Target, a bacterial SpoVG family protein: MQDAPAPERVSLRVVAHDFAYVSVRLPGVSLSGIQAKRDGMGRVRLVFPVTTGRDGQEYPLMALQPGTLEAVTRAVTTAWAEASRPSQGVH

Starting antibody Fv, with heavy (HC) and light (LC) chains each numbered sequentially: VH: QVQLQQSGPELEKPGASVKISCKASGYNISDYFMNWVKQSHGKSLEWIGLIYAGTDFISYNQKFRGKATLTVDKSSSTAYMDLLSLTSEDSAVYFCARDNISDFSFDYWGSGTPVTVSS VL: DIELTQSPAIMSASPGEKVTMTCSASSSVSQIHWYQQKSGTSPKRWIYDTSNLVSGVPGRFSGSGSGNSYSLTISSVEAEDDATYYCQQQNNNSMTFGSGTKVEIK

Here is the predicted structure of the unmutated complex.
């Protein structure tokens, strides 16, 4: 099984050490409204936007196929880790 | 095809050290977290720690701090665990296991490295 | 750390029987993963995020639960299901496994 290709771009808006908003560019589509939660080890879970049904249950507004989900999550994990590196000469 | 190939069985004396290898193939070792797990007497599983070679991040289970040291050689795609100051309580099978990047389950496991510590 | 208690520790079943094993957490967790390990082999990922079957896992397996209480069910056990099943949680940067449920097929 080949890995899905990396997304063309990921963009993070980091809100807290464990929370960011994510936008993703895939071939033919741009996705926004995705959240990323990061644990103390730097591992990331994506949380997709939801709607609430009449039963009070939440339903995802979008989903990624498993291979694409892994590729996007890997890109977000790397991008967030890079954004967290201390810069030389800056506090 | 993802594979994790571990080094063979070790027989050591108390006080010695051992270095266990886990060679990753079929993916880029820098893109995933690698975990190490101890299985005692064919039963209990204990998480030892993880290493993320992409950023050189390492996290240990408190119980194994000072006992285990995790490293990765990216050029050989090989993760290592050193076990220090061996005692009979360290006799176990040791596994490497890769995180699934999206859900953190351990999606691929190494073959296991038996370590026997006897006087 | 969150302790996971698996029950029963050992069970026997005949082919065709329904078996259910439980994994109880000492504190609420969001998800449980399940692994199958056959004697002399490495664990294999079996069920992830509580209820998702890994590709290739037979449809007779199911997982369910929330909070403190989770289960793995085999609707009609087969000889190849003879193995030990471990649950795992990863909340609060803590990674713990249950002690396992050994299923023996007669």
């Amino acid at each position: 099984m080949q890995d899905a290709p990396a997304p063309e771009r990921v963009s993070l808006r980091v809100v807290a050490h464990d929370f960011a908003y994510v936008s993703v560019r895939l071939p033919g589509v741009s996705l926004s409204g995705i959240q990323a939660k990061r644990d103390g080890m730097g591992r990331v879970r994506l949380v997709f936007p939801v709607t609430t049904g009449r039963d009070g249950q939440e339903y995802p507004l979008m989903a990624l196929q498993p291979g694409t989900l892994e590729a996007v999550t890997r890109a977000v994990t790397t991008a967030w880790a890079e954004a967290s590196r201390p810069s030389q000469g800056v506090h | 095809q993802v594979q994790l190939q571990q080094s063979g069985p070790e027989l050591e004396k108390p006080g010695a050290s051992v270095k266990i290898s886990c060679k990753a193939s079929g993916y880029n070792i820098s893109d995933y977290f690698m975990n190490w797990v101890k299985q005692s007497h064919g039963k209990s599983l204990e998480w030892i720690g993880l290493i993320y070679a992409g950023t050189d991040f390492i996290s240990y289970n408190q119980k194994f701090r000072g006992k285990a040291t995790l490293t990765v050689d990216k050029s050989s795609s090989t993760a290592y665990m050193d076990l220090l100051s061996l005692t009979s309580e360290d006799s176990a099978v040791y596994f490497c296991a890769r995180d699934n990047i999206s859900d953190f389950s351990f999606d691929y496991w190494g073959s296991g490295t038996p370590v026997t510590v006897s006087s | 750390d969150i302790e996971l208690t698996q029950s029963p520790a050992i069970m026997s079943a005949s082919p065709g029987e329904k078996v259910t094993m439980t994994c109880s957490a000492s504190s609420s967790v969001s998800q449980i993963h399940w692994y199958q390990q056959k004697s002399g082999t490495s664990p294999k990922r079996w069920i992830y995020d509580t209820s998702n079957l890994v590709s290739g896992v037979p449809g007779r397996f199911s997982g369910s639960g929330s909070g403190n209480s989770y289960s793995l069910t085999i609707s009609s056990v087969e000889a190849e299901d003879d193995a030990t099943y471990y649950c795992q949680q990863q909340n609060n940067n803590s990674m713990t496994f249950g002690s396992g449920t050994k299923v023996e097929i007669k």

All structures and effects on binding were computed, not measured.

## Candidate 1

The model output for HC I101H was impaired binding. In CDR-H3, I101 had rested against E70, T73 and R74 of a target helix. Histidine gave no reliable pose, suggesting that a polar ring was a poor substitute for a branched aliphatic side chain there.

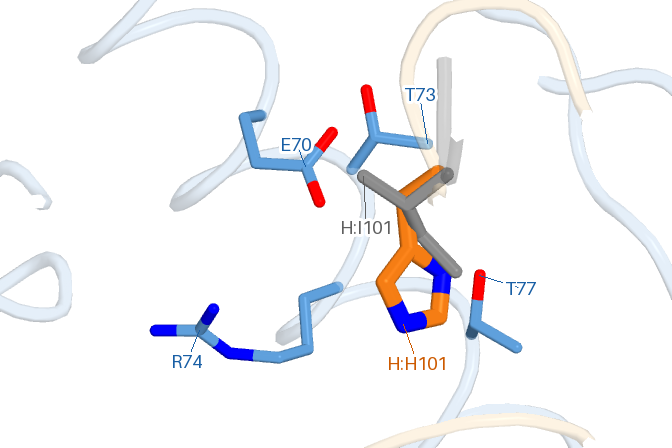
HC I101H near target E70, T73, R74 and T77, with the old side chain gray, the new one orange and target residues blue. These views use one predicted model apiece and draw its polar contacts as dashes; the text goes by what most predictions agree on, which may be fewer bonds.

## Candidate 2

Following HC D31Y, predicted binding was greatly reduced. D31 in CDR-H1 had lain against target R74 and formed a salt bridge with it. Tyrosine removed the charge and added bulk, either of which could explain why the complex was no longer placed with confidence.

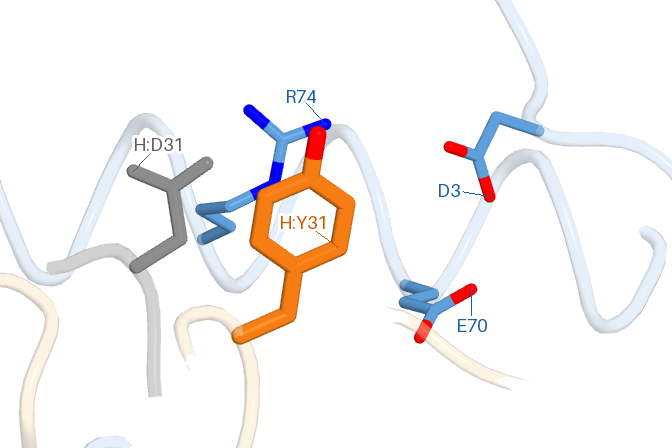
HC D31Y with target D3, E70 and R74.

## Candidate 3

LC N93H weakened modelled binding. This CDR-L3 asparagine had hydrogen-bonded to the backbone of G40 in a target loop. Histidine only grazed G40 and M41, probably because its ring could not present a donor where the amide had.

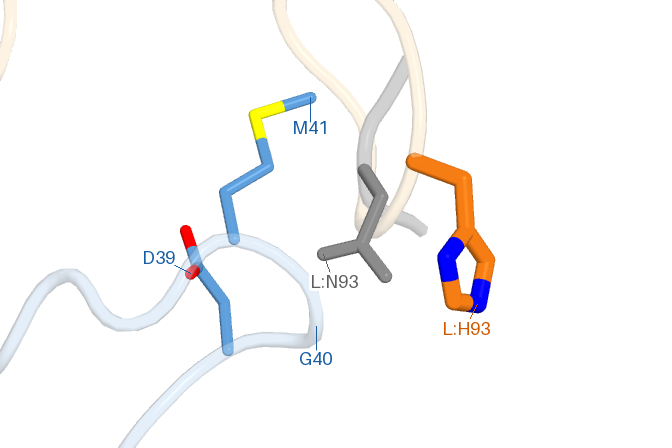
LC N93H with target D39, G40 and M41.

## Candidate 4

According to the prediction, the HC D103G variant bound far worse than the parent sequence. D103 in CDR-H3 had made a backbone hydrogen bond to target R45, and the variant had no dependable pose. Glycine can still form backbone bonds, so added loop flexibility or the loss of an acid near arginine may have been responsible.

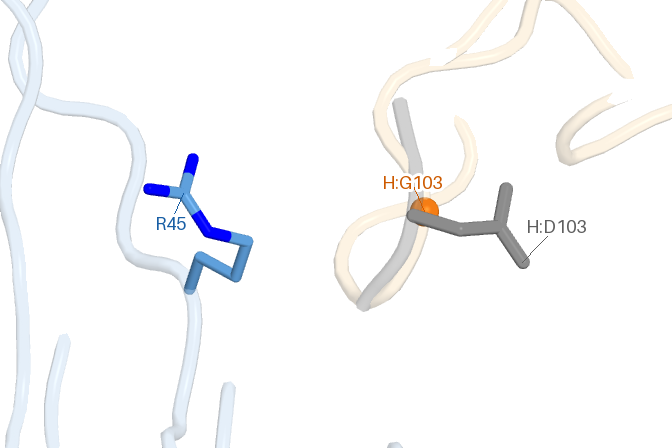
HC D103G with target R45.

## Candidate 5

With HC D31N, computed binding went down sharply. Asparagine kept roughly the shape of aspartate but could not make its salt bridge to target R74, and no convincing pose emerged. Together with HC D31Y, this pointed to charge more than size.

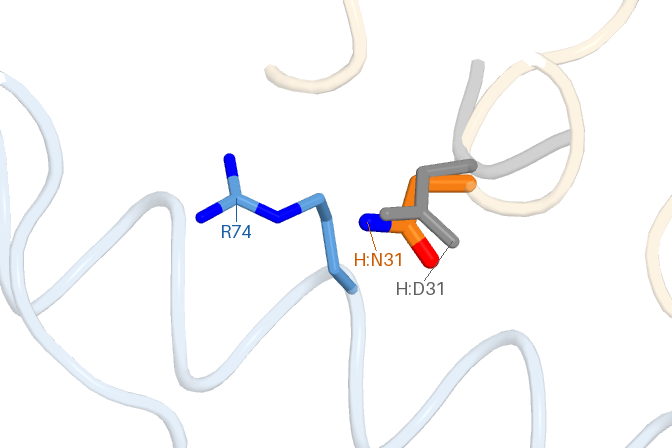
HC D31N with target R74.

## Candidate 6

The model output for HC G54E + LC Q31Y + LC M95I was improved binding. In CDR-L1, tyrosine settled against target R45, which glutamine had only brushed; aromatic rings often pair well with arginine. HC position 54 in CDR-H2 stayed peripheral, trading a faint contact with target R85 for one with T78. In CDR-L3, LC I95 lightly touched target M41 and R43, whereas methionine had packed against M41. HC D31 also gained a backbone hydrogen bond to target R74.

No single replacement could be credited, and all three entered the parent sequence.

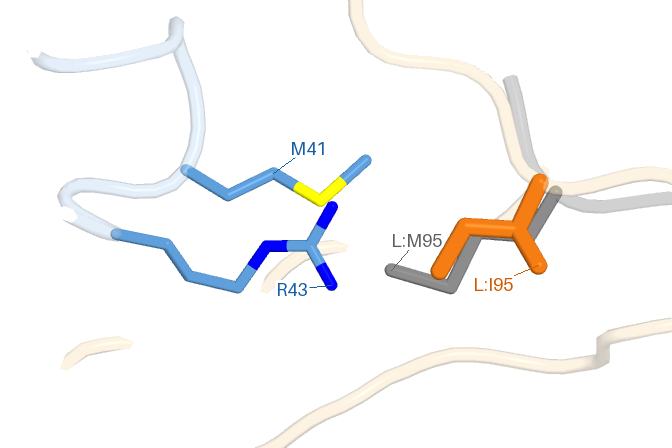
LC M95I with target M41 and R43.

## Candidate 7

Following HC L50F + HC Y52A + LC Y31L, predicted binding was greatly reduced. In the parent sequence, CDR-H2 residues L50 and Y52 had contacted target M41 and T77, respectively, and LC Y31 had covered target R45. The variant docked differently, with HC F50 on target R13, HC A52 on V15, and LC L31 on R9 and S11. Altering three supports together apparently undermined the original arrangement.

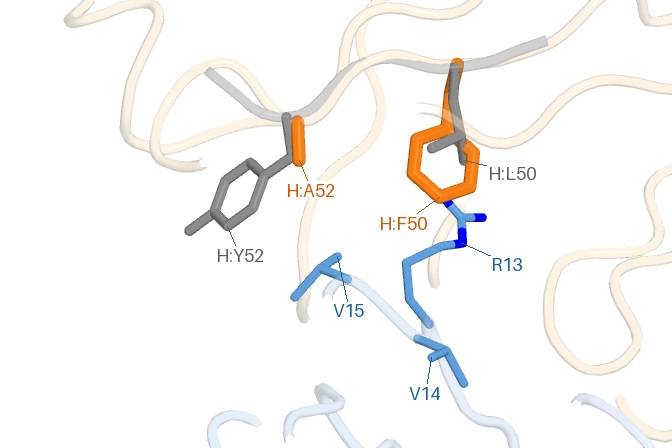
HC L50F + HC Y52A with target R13, V14 and V15, the old binder overlaid on the new pose.

## Candidate 8

LC Y31M severely weakened modelled binding. Replacing the ring that lay against target R45 left no trustworthy pose. As a lone replacement, it showed that the parent sequence depended on this position, plausibly because a flexible chain could not match tyrosine's flat face against arginine.

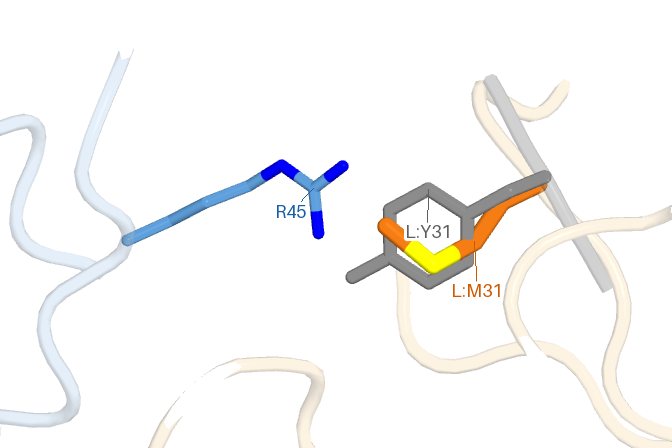
LC Y31M with target R45.

## Candidate 9

According to the prediction, the HC E54T + HC I101W + HC F104E variant bound far worse than the parent sequence. E54 had only skimmed target T78, but I101 had contacted E70 and R74, and F104 in CDR-H3 had lain across the R43, V44 and R45 strand. No reliable pose remained. Crowding by tryptophan and loss of the phenyl ring were both plausible causes, but could not be separated.

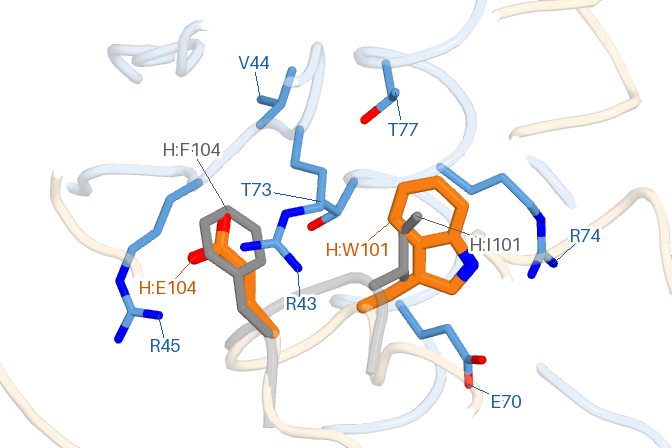
HC I101W + HC F104E with target R43, V44, R45, E70, T73, R74 and T77.

## Candidate 10

With HC I101Q, computed binding fell steeply. Isoleucine's contacts with target E70 and R74 gave way to an uncertain pose. Although both neighbours are charged, neither glutamine nor histidine suited the site, suggesting that the binder relied on compact nonpolar contact with their carbon chains.

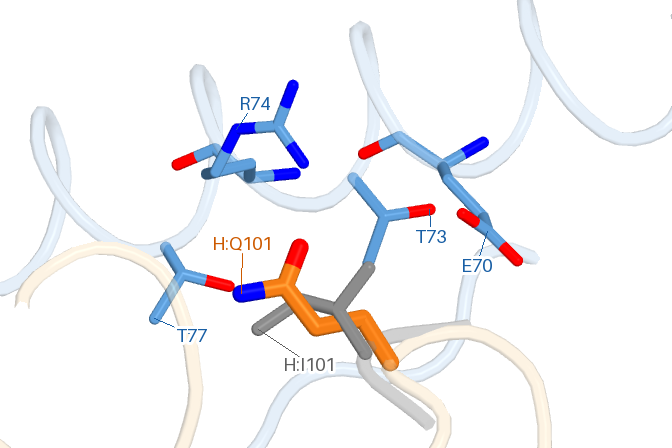
HC I101Q with target E70, T73, R74 and T77.

## Candidate 11

The model output for HC D31S + HC L50W + HC S102N was severely impaired binding. D31 had met target R74 through packing and a backbone hydrogen bond, L50 had touched M41, and S102 in CDR-H3 had sat against L69. The variant could not be placed reliably. The result agreed with earlier removals of the HC D31 charge, though the two larger side chains may also have fitted poorly.

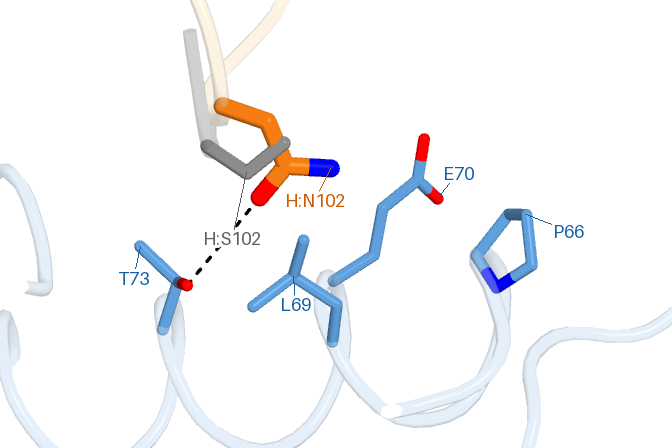
HC S102N with target P66, L69, E70 and T73.

## Candidate 12

Following LC I95K, predicted binding was greatly reduced. Where isoleucine had lightly touched target M41 and R43, lysine put a positive charge beside R43, making repulsion the likely cause. HC F33 gained contact with target G42 but left T77, and hydrogen bonds from HC D31 to target R74 and HC Y32 to target E70 disappeared.

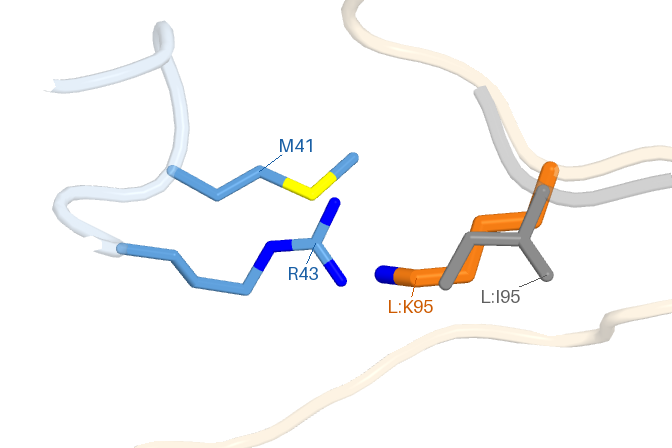
LC I95K with target M41 and R43.

## Candidate 13

HC F57Q improved modelled binding. In CDR-H2, phenylalanine had simply rested on target M41. Glutamine kept that contact and added a hydrogen bond to the M41 backbone, so an amide seemed better suited to this loop. HC F33 gained contact with target G42 and HC L50 with R43, although HC D31 now lay near the similarly charged target D3. The replacement joined the parent sequence.

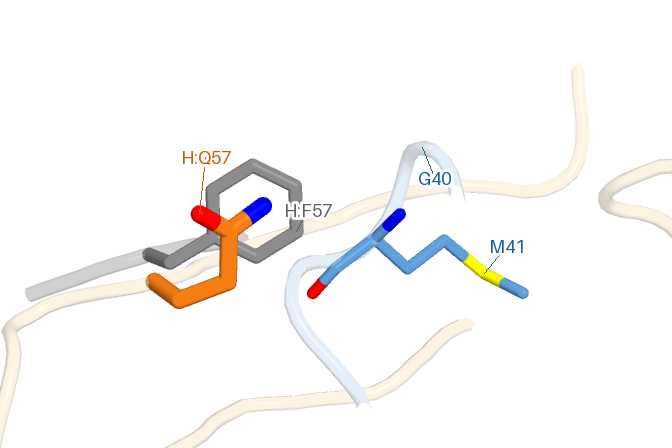
HC F57Q with target G40 and M41.

## Candidate 14

According to the prediction, the HC L50D + HC N100R + HC D103A variant bound worse than the parent sequence. D50 exchanged packing on target M41 and R43 for a salt bridge with R43. In CDR-H3, R100 paired with target D3 and leaned on E70, replacing asparagine's hydrogen bond to E70. A103 lost the backbone bond to target R45 and only grazed R43.

The pose shifted. HC Q57 and HC I101 gained backbone hydrogen bonds with target G42 and E70, respectively, while HC Y32 lost its bonds to E70 and R74. Two new salt bridges apparently did not offset the disrupted contacts.

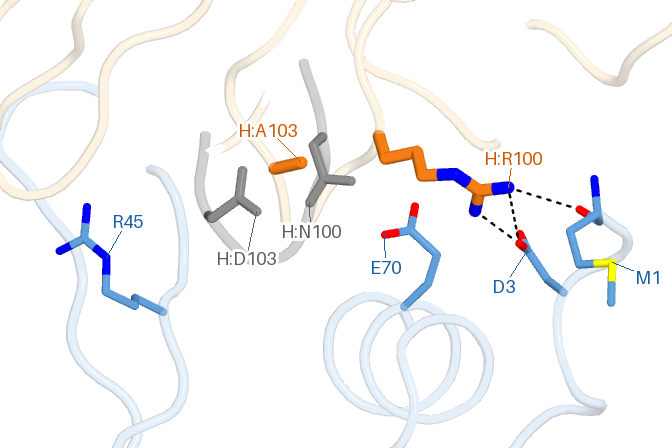
HC N100R + HC D103A with target M1, D3, R45 and E70.

## Candidate 15

With HC F104H, computed binding went up. Histidine preserved phenylalanine's packing across target R43, V44 and R45 and added a hydrogen bond to the V44 backbone. A ring able to reach the strand's polar edge probably explained the gain. LC I95 also settled against target R43, and HC D107 no longer sat close to the acidic target E70. This replacement was carried into the parent sequence.

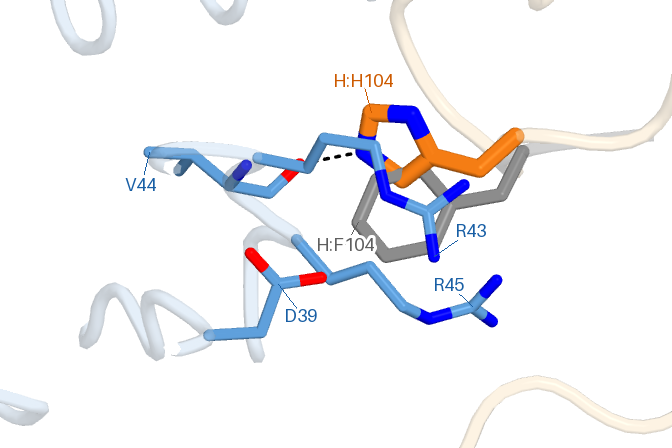
HC F104H with target D39, R43, V44 and R45.

## Candidate 16

The model output for LC I95H was essentially unaltered binding. Isoleucine had packed against target M41 and R43, whereas histidine contacted and hydrogen-bonded to R43. LC Q90 exchanged its own R43 hydrogen bond for packing, HC H104 lost packing on target V44, and HC Y32 gained some on E70. Gains and losses seemed to cancel, and the parent sequence was kept.

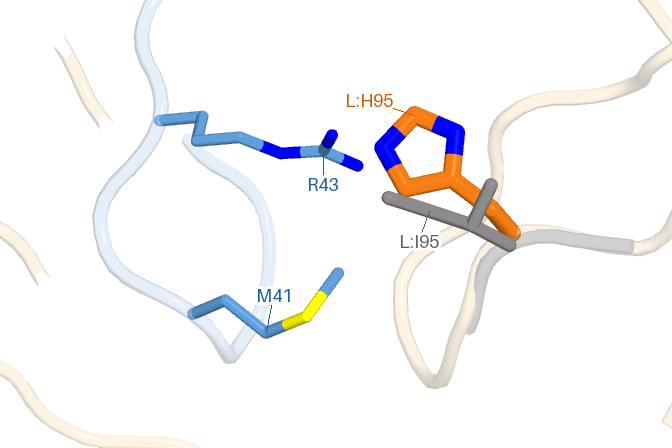
LC I95H with target M41 and R43.

## Final design

Candidate 15 was the best overall and was predicted to bind far better than the start, with a confidently modelled interface. It carried HC G54E + HC F57Q + HC F104H + LC Q31Y + LC M95I.

Final sequence: VH: QVQLQQSGPELEKPGASVKISCKASGYNISDYFMNWVKQSHGKSLEWIGLIYAETDQISYNQKFRGKATLTVDKSSSTAYMDLLSLTSEDSAVYFCARDNISDHSFDYWGSGTPVTVSS VL: DIELTQSPAIMSASPGEKVTMTCSASSSVSYIHWYQQKSGTSPKRWIYDTSNLVSGVPGRFSGSGSGNSYSLTISSVEAEDDATYYCQQQNNNSITFGSGTKVEIK

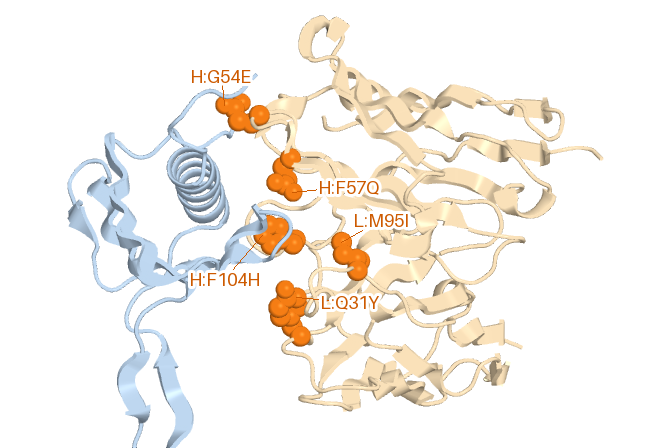
The final complex, with the target pale blue, the binder pale orange and side chains differing from the start as orange spheres.

## What the target wants

Along the target's R43 to R45 strand, the predictions favored rings and acidic or neutral polar partners. HC H104 combined packing with a bond to the V44 backbone. Target R45 was met by the LC Y31 ring, an LC D49 salt bridge and a backbone bond from HC D103, while R43 paired with HC D99 and LC Q90.

At the target's G40 and M41 loop, they favored amides at LC N93 and HC Q57, with nonpolar support from HC W47, HC L50 and LC I95. The final model retained Q57's packing but not its hydrogen bond. On the target helix, they favored acidic HC D31 and aliphatic HC I101 beside R74, with HC Y32 and HC N100 bonding to E70, and HC F33 and HC Y52 against T77.

The predictions argued against neutralizing HC D31, making HC I101 polar, putting glycine at HC position 103 or histidine at LC position 93, removing the LC Y31 ring, or placing a positive charge at LC position 95 beside target R43. New polar contacts were favored when the existing packing survived.